The target was an HTH marR-type domain-containing protein from bacteria.

Target sequence: MSPSSVKPSTARNQVNVIDLKKLDPLDDALALMYFGWRGMTRAADEYLATVGLSRVHHRILYAVLRGDGITMSDLLAILQISKQALHRPMKQLLDEGYVAVKRDPARHRFKILELTPAGRTVERIASGHERKIMARAFKKAGAGSQAAWSAVMAEAARD

Starting minibinder sequence: MIDIEKLTDEELKRAIAAAYAILFELSMEIYNNFDEDEELKEEKREMERLADRLEEEYKRRFE

This is the structural model for those sequences.
């Protein structure tokens, strides 16, 4: 497979950052990770841009939705980021009405995050684009492909 | 410094694959740092330019 050039031509190249002595025959599989990831995320990123958001906002929306009543501290732990890194994108989501803070009904002194209806819609559409690409890829690759892919990815993810 | 025109055909194909492997790693590190690290973003742009040069050489040889 020859990767297509989807970027504009650039005038400058620097070859000193790549070490040819470290070339590995499995780099083909790693290159596919890059193109696969770009292919899986492109449509979602394009949609998010139409509403003034980016991939980092989608990560917040997804985590809040899947966390189902998490605090700000829980969100930081889930995303594994600093409070500074979260501040600007979270402020935008709050100000623009995609995320809301409410009092935890079970632990009345704690505040939890939830998606508003607008936030749920944005998250659903963005994730829908990603799920559609994955579903199409597994269907085209044939029976057993999802199980094989899942086994490889789960093994790569082990600590 | 590596001269792209001096790479063998096999070295060129492997360099392209390696460049995209490095781009994936940089993309994930930027993603995991919530796009906050400007040095990583510049490293990614430099690698994208290198990948473009490698692809142009590939096209010249094989297309």
């Amino acid at each position: 497979m020859s990767p297509s050039s989807v970027k504009p031509s650039t005038a400058r190249n620097q070859v000193n950052v790549i070490d040819l002595k470290k070339l590995d025959p499995l780099d083909d599989a790693l290159a596919l990770m890059y193109f696969g990831w770009r292919g899986m995320t492109r449509a979602a990123d394009e949609y998010l841009a139409t509403v003034g958001l980016s991939r980092v906002h989608h990560r917040i929306l997804y985590a809040v939705l899947r966390g189902d009543g998490i605090t700000m501290s829980d969100l930081l732990a889930i995303l594994q980021i600093s409070k500074q890194a979260l501040h600007r994108p979270m402020k935008q989501l709050l100000d623009e009405g995609y995320v809301a803070v409410k009092r935890d009904p079970a632990r009345h002194r704690f505040k939890i995050l939830e998606l508003t209806p607008a936030g749920r819609t944005v998250e659903r559409i963005a994730s829908g684009h990603e799920r559609k690409i994955m579903a199409r890829a597994f269907k085209k690759a044939g029976a057993g492909s999802q199980a094989a892919w899942s086994a490889v990815m789960a093994e790569a993810a082990r600590d | 410094m590596i001269d792209i025109e001096k790479l063998t055909d096999e070295e060129l194909k492997r360099a392209i694959a390696a460049a995209y492997a490095i781009l994936f790693e940089l993309s994930m590190e930027i993603y995991n740092n919530f796009d906050e690290d400007e040095e990583l973003k510049e490293e990614k742009r430099e690698m994208e330019r290198l990948a473009d040069r490698l692809e142009e050489e590939y096209k010249r040889r094989f297309e």

All structures and binding changes were computed rather than measured, and reflect a model's assessment of each variant's interface.

## Variant 1: L7F/S27F/Y31D

With L7F/S27F/Y31D, predicted binding suffered relative to the starting design. Binder L7 had rested on target L20 and binder S27 on target W37, while binder Y31 lay against target R55 and R59, hydrogen bonding to the latter. The variant could not be placed reliably. Losing the tyrosine ring or accommodating two bulky phenylalanines may have been responsible.

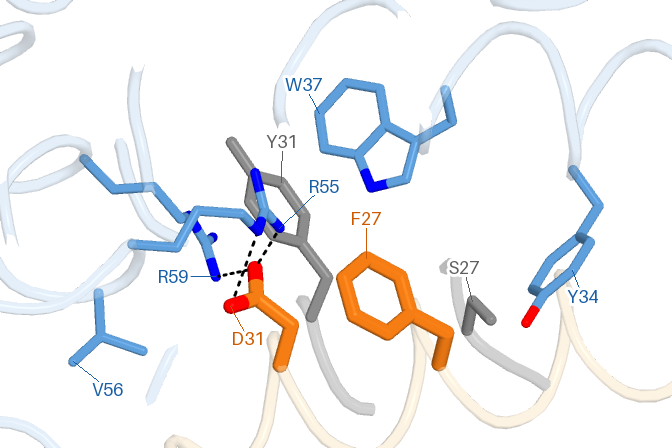
Binder Y31D and S27F near target Y34, W37, R55 and R59, with old side chains gray, new ones orange and target residues blue. These views use one predicted model apiece and draw its polar contacts as dashes; some don't hold up in repeat predictions, and the text doesn't count them.

## Variant 2: R14Y/A19I

The binder bearing R14Y/A19I was predicted to underperform the running best. Binder R14 had contacted target L23 and P25, hydrogen bonded to the P25 backbone and formed a salt bridge with target D28; binder A19 had only grazed target I18. Tyrosine lacks arginine's charge and flexibility, but without a dependable structure the cause remained uncertain.

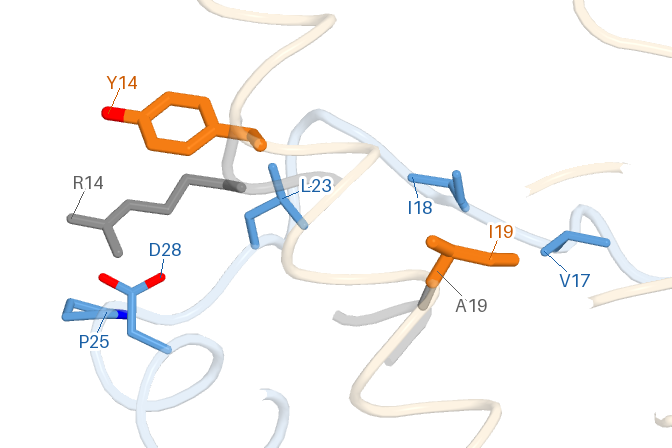
Binder R14Y and A19I near target I18, L23, P25 and D28.

## Variant 3: A15T/E48R

Following A15T/E48R, the binder was expected to bind more weakly. Both original residues had been marginal, with A15 brushing target I18, L20 and L23, and E48 brushing target Y34. No reliable arrangement emerged for the variant, and such light contacts did not explain the decline.

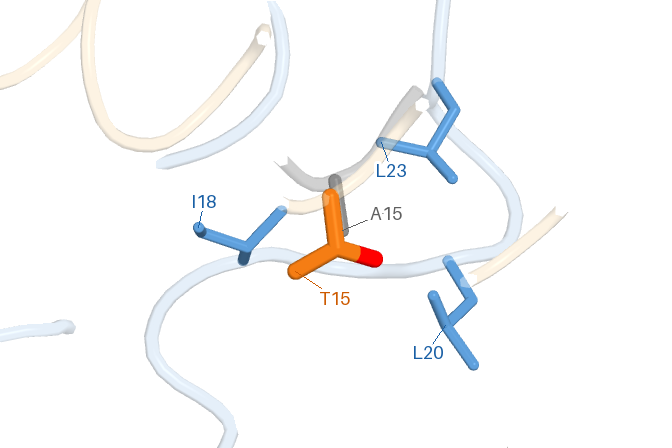
Binder A15T near target I18, L20 and L23.

## Variant 4: E43Q

The E43Q variant was predicted to bind about as tightly as the running best and was not kept. Neither the acid nor the amide engaged the target steadily from this site in the second helix. Binder R14 lost its hydrogen bond to target P25 and its salt bridge with target D28, suggesting that both were dispensable.

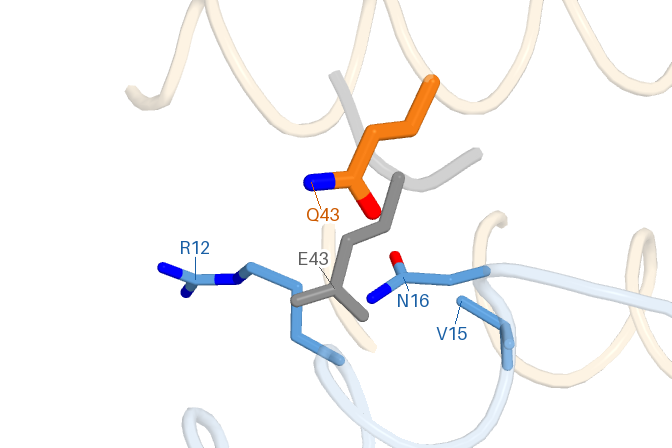
Binder E43Q with target R12, V15 and N16.

## Variant 5: E48P

As a result of E48P, computed affinity decreased. The glutamate had scarcely reached target Y34, and the variant yielded no trustworthy complex. Because proline cannot donate a backbone hydrogen bond, it may have disturbed the binder's second helix.

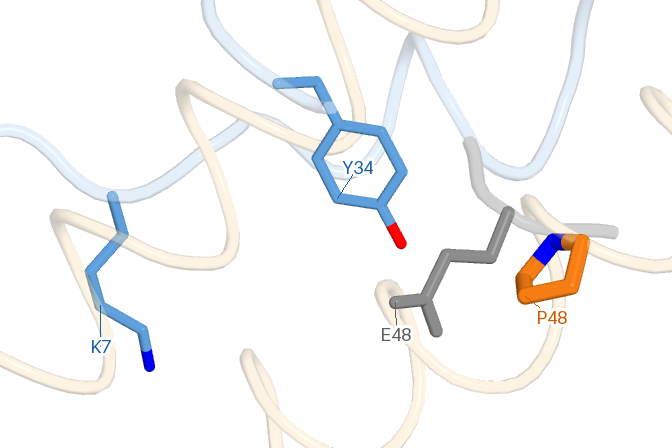
Binder E48P with target K7 and Y34.

## Variant 6: S27I

S27I made no appreciable difference to predicted binding, and the starting design remained the running best. Serine had contacted target W37 from the first helix, whereas the larger, nonpolar isoleucine also reached target Y34. The binder shifted, and its R14 again lost both polar interactions. Wider aromatic contact thus brought no net gain.

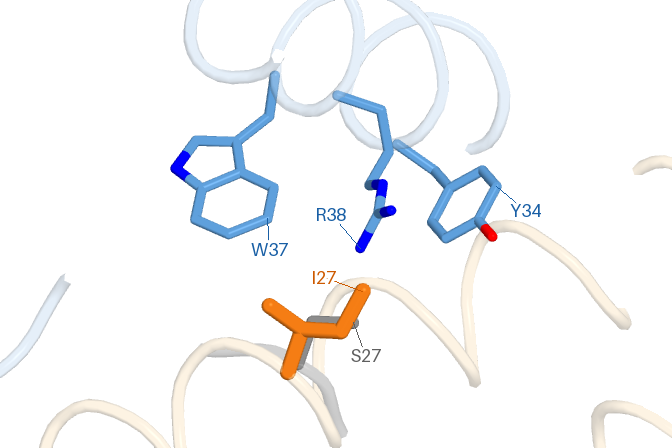
Binder S27I near target Y34, W37 and R38.

## Variant 7: M1W/E36H

In the case of M1W/E36H, modelled binding was essentially unaffected, and neither mutation was retained. At the binder's amino terminus, tryptophan lay against target R12, whereas methionine had met target N16. In the loop between the helices, histidine gave up glutamate's contact with target A85 and only skimmed target Q84. These exchanges were either minor or mutually offsetting.

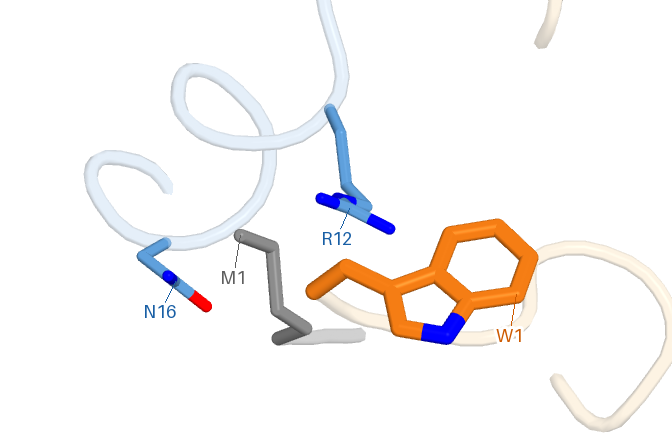
Binder M1W near target R12 and N16, with the old binder laid onto the new pose.

## Variant 8: I22K/S27T

The binder bearing I22K/S27T outperformed the running best in the prediction and replaced it. In the first helix, binder I22 had lightly touched target I18, while K22 found no steady partner. Binder T27 kept serine's contact with target W37, and binder R14 lost its polar links to target P25 and D28. Threonine's extra methyl group may have suited the indole ring, although the larger isoleucine had not helped, and lysine may have suited an exposed site. Neither mutation could be credited alone.

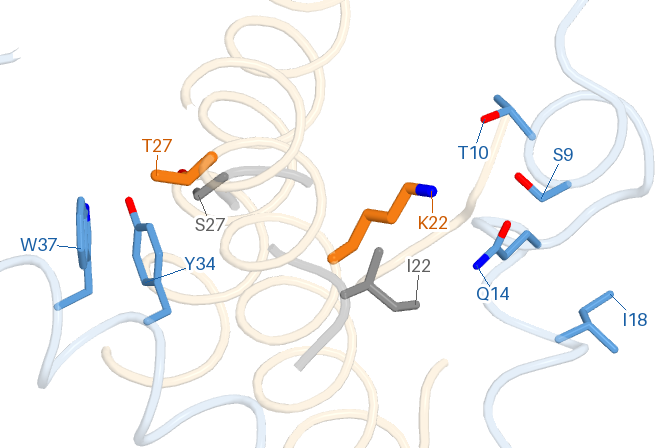
Binder S27T and I22K with target Q14, I18, Y34 and W37.

## Variant 9: E11W/Y20L/E25Q

Following E11W/Y20L/E25Q, predicted binding was weaker. Binder E11 and E25 had no persistent contacts, but binder Y20 had nestled against target A31, Y34 and F35. Removing a ring from this aromatic patch was the most plausible cause, although the mutations were not separated and the variant's placement was uncertain.

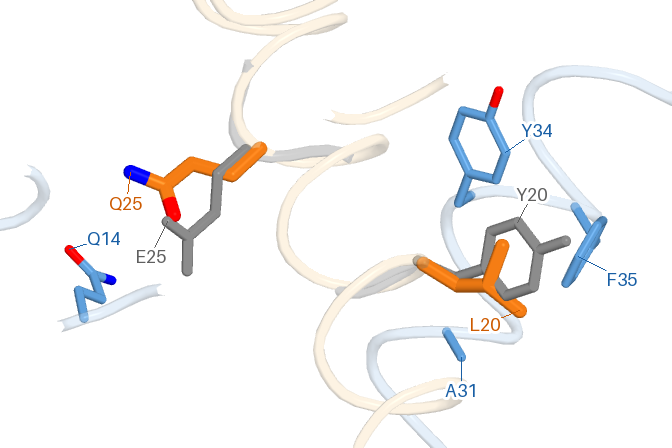
Binder Y20L and E25Q near target Q14, A31, Y34 and F35, with the variant laid onto the earlier design's pose.

## Variant 10: E36Q

The E36Q variant was computed to bind more tightly than the running best and was carried forward. In the binder's connecting loop, glutamate had contacted target A85 and, in this background, formed a salt bridge with target R88. Glutamine kept the former contact and lost the latter. Its neutral amide may have been cheaper to shield from water, and can donate hydrogen bonds, which a carboxylate cannot.

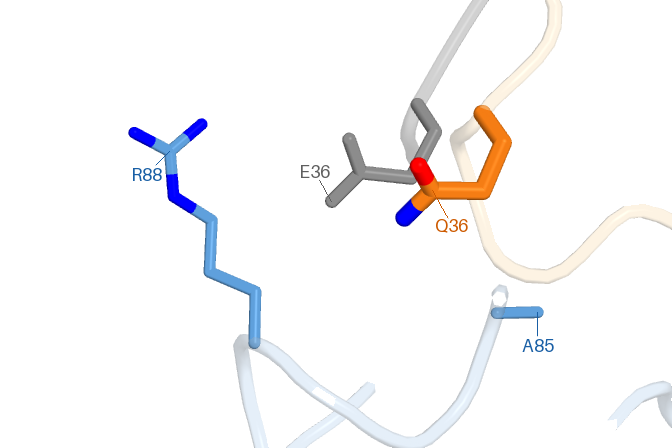
Binder E36Q near target A85 and R88.

## Variant 11: I2T/F24Y/E48K

As a result of I2T/F24Y/E48K, predicted affinity fell sharply. Binder I2 had leaned on target V15 and L20, and threonine lost both contacts. Binder Y24 retained phenylalanine's neighbours, target M33, Y34 and W37, while binder K48, like glutamate, only grazed target Y34. The loss of a hydrophobic contact, a hydroxyl forced into a nonpolar site and the charge reversal could each have contributed.

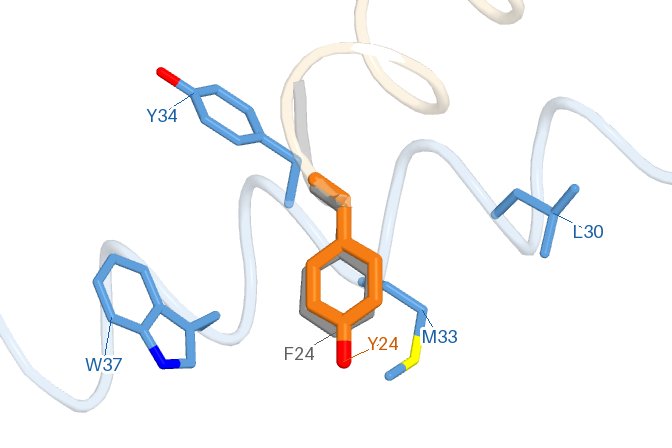
Binder F24Y near target L30, M33, Y34 and W37.

## Variant 12: E43Q

E43Q, now added to I22K/S27T/E36Q, left expected binding about the same and was set aside. As before, neither side chain held a steady contact with the target, consistent with this charge mattering little.

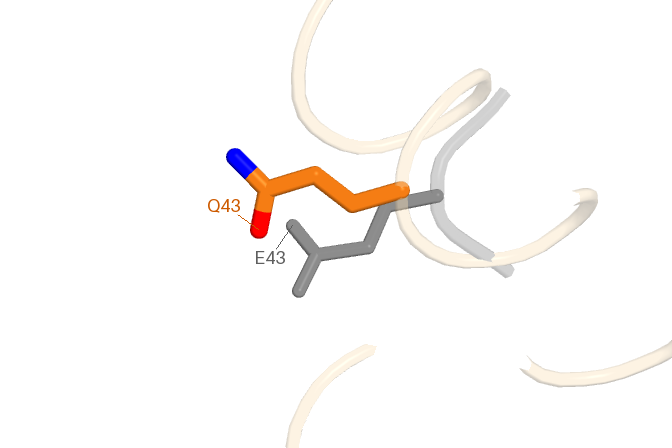
Binder E43Q, with no target residue close enough to be drawn.

## Variant 13: A17P

With A17P, predicted binding improved, giving a new running best. Proline sat against target D27 and D28, as alanine had, but the binder shifted on the target. Although proline usually disfavours helices, its ring may have fitted this surface or adjusted the first helix helpfully. The unchanged partners did not themselves explain the gain.

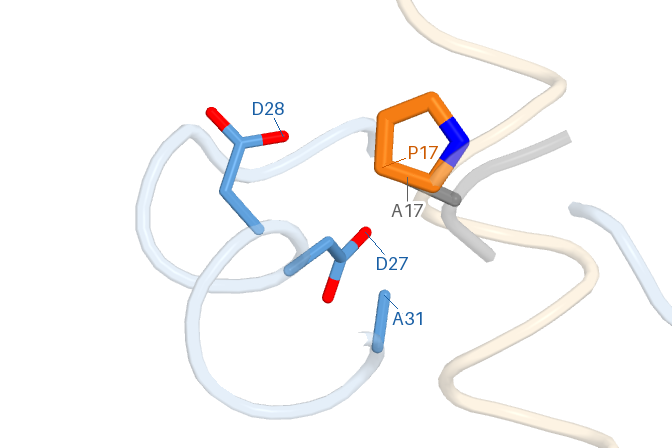
Binder A17P near target D27, D28 and A31.

## Variant 14: I2L/A15V/Y58K

The binder bearing I2L/A15V/Y58K was predicted to outperform the running best, and all three mutations were kept. Binder I2 had by then only brushed target I18, whereas L2 settled against target L20. Binder V15 turned alanine's glancing contacts with target I18 and L23 into firmer packing, and the binder shifted again. Binder position 58 had no steady contact in either form. Better coverage of the target's aliphatic loop residues was a reasonable inference, though no mutation was isolated.

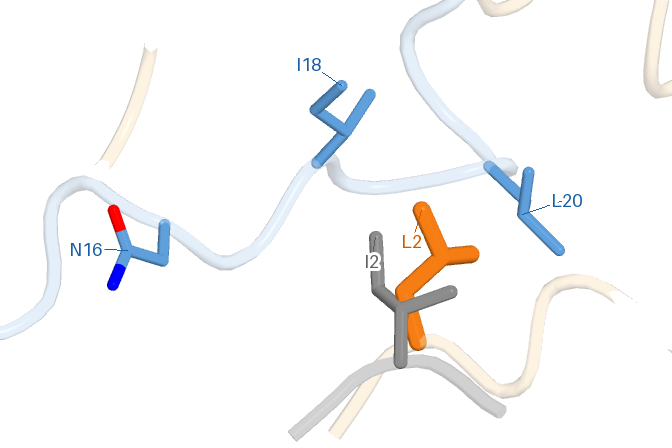
Binder I2L near target N16, I18 and L20.

## Variant 15: E43Q

Following E43Q in this background, the binder was modelled to bind about as strongly as before, so the mutation was not adopted. The site still lacked a steady partner. Binder K22 gained a contact with target V17, without evident benefit.

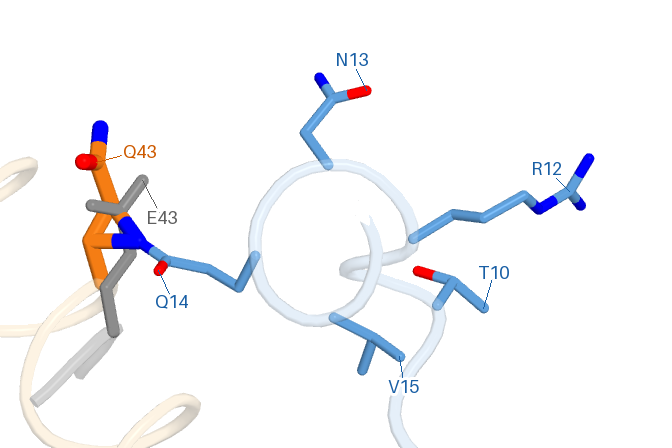
Binder E43Q with target T10, R12, N13, Q14 and V15.

## Variant 16: K22I/E25K

The K22I/E25K variant was predicted to bind about as tightly as the running best, which stood. Neither original residue had engaged the target steadily; the restored isoleucine lay against target I18, and the new lysine just reached target L30. Tolerance of this reversion hinted that S27T mattered more than I22K in variant 8, but E25K and the altered background left that unresolved.

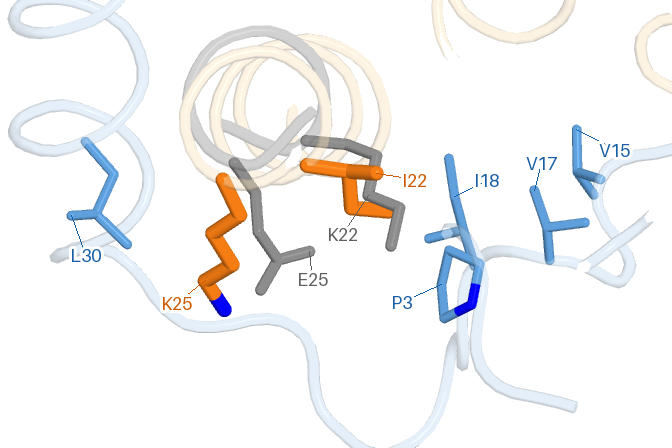
Binder K22I and E25K with target V15, V17, I18 and L30.

## The final design and the target's preferences

The overall best was variant 14, which carried I2L/A15V/A17P/I22K/S27T/E36Q/Y58K. It was predicted to bind far better than the starting design, through a confidently modelled interface.

Final sequence: MLDIEKLTDEELKRVIPAAYAKLFELTMEIYNNFDQDEELKEEKREMERLADRLEEEKKRRFE

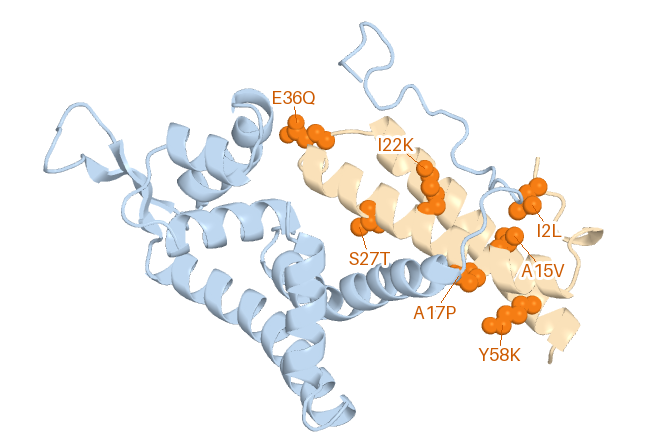
The whole final complex, with the target pale blue, the binder pale orange and side chains that differ from the start as orange spheres.

The predictions favored an aromatic, largely nonpolar face on the binder's first helix. Binder Y20, L23 and F24 gathered around target Y34, binder T27 and M28 met target W37, and binder Y31 hydrogen bonded to target R59. In the connecting loop, binder F34, which was never varied, lay among target V56, R59, I60, L79, I81, A85 and P89.

Around this core, they favored aliphatic side chains against target I18, L20 and L23, supplied by binder L2, L7, V15, M47 and L50. Two binder preferences were established by single mutations: proline at position 17, and glutamine over glutamate at 36, where the amide ultimately hydrogen bonded to the backbone of target A85.

The predictions disfavored proline at binder position 48. Variants that replaced binder R14, Y20, F24 or Y31, or put polar threonine at 2 or 15, also fared worse, although each carried other mutations. On balance, the predictions favored preserving the aromatic core and fitting nonpolar residues around it over retaining the salt bridges to target D28 and R88.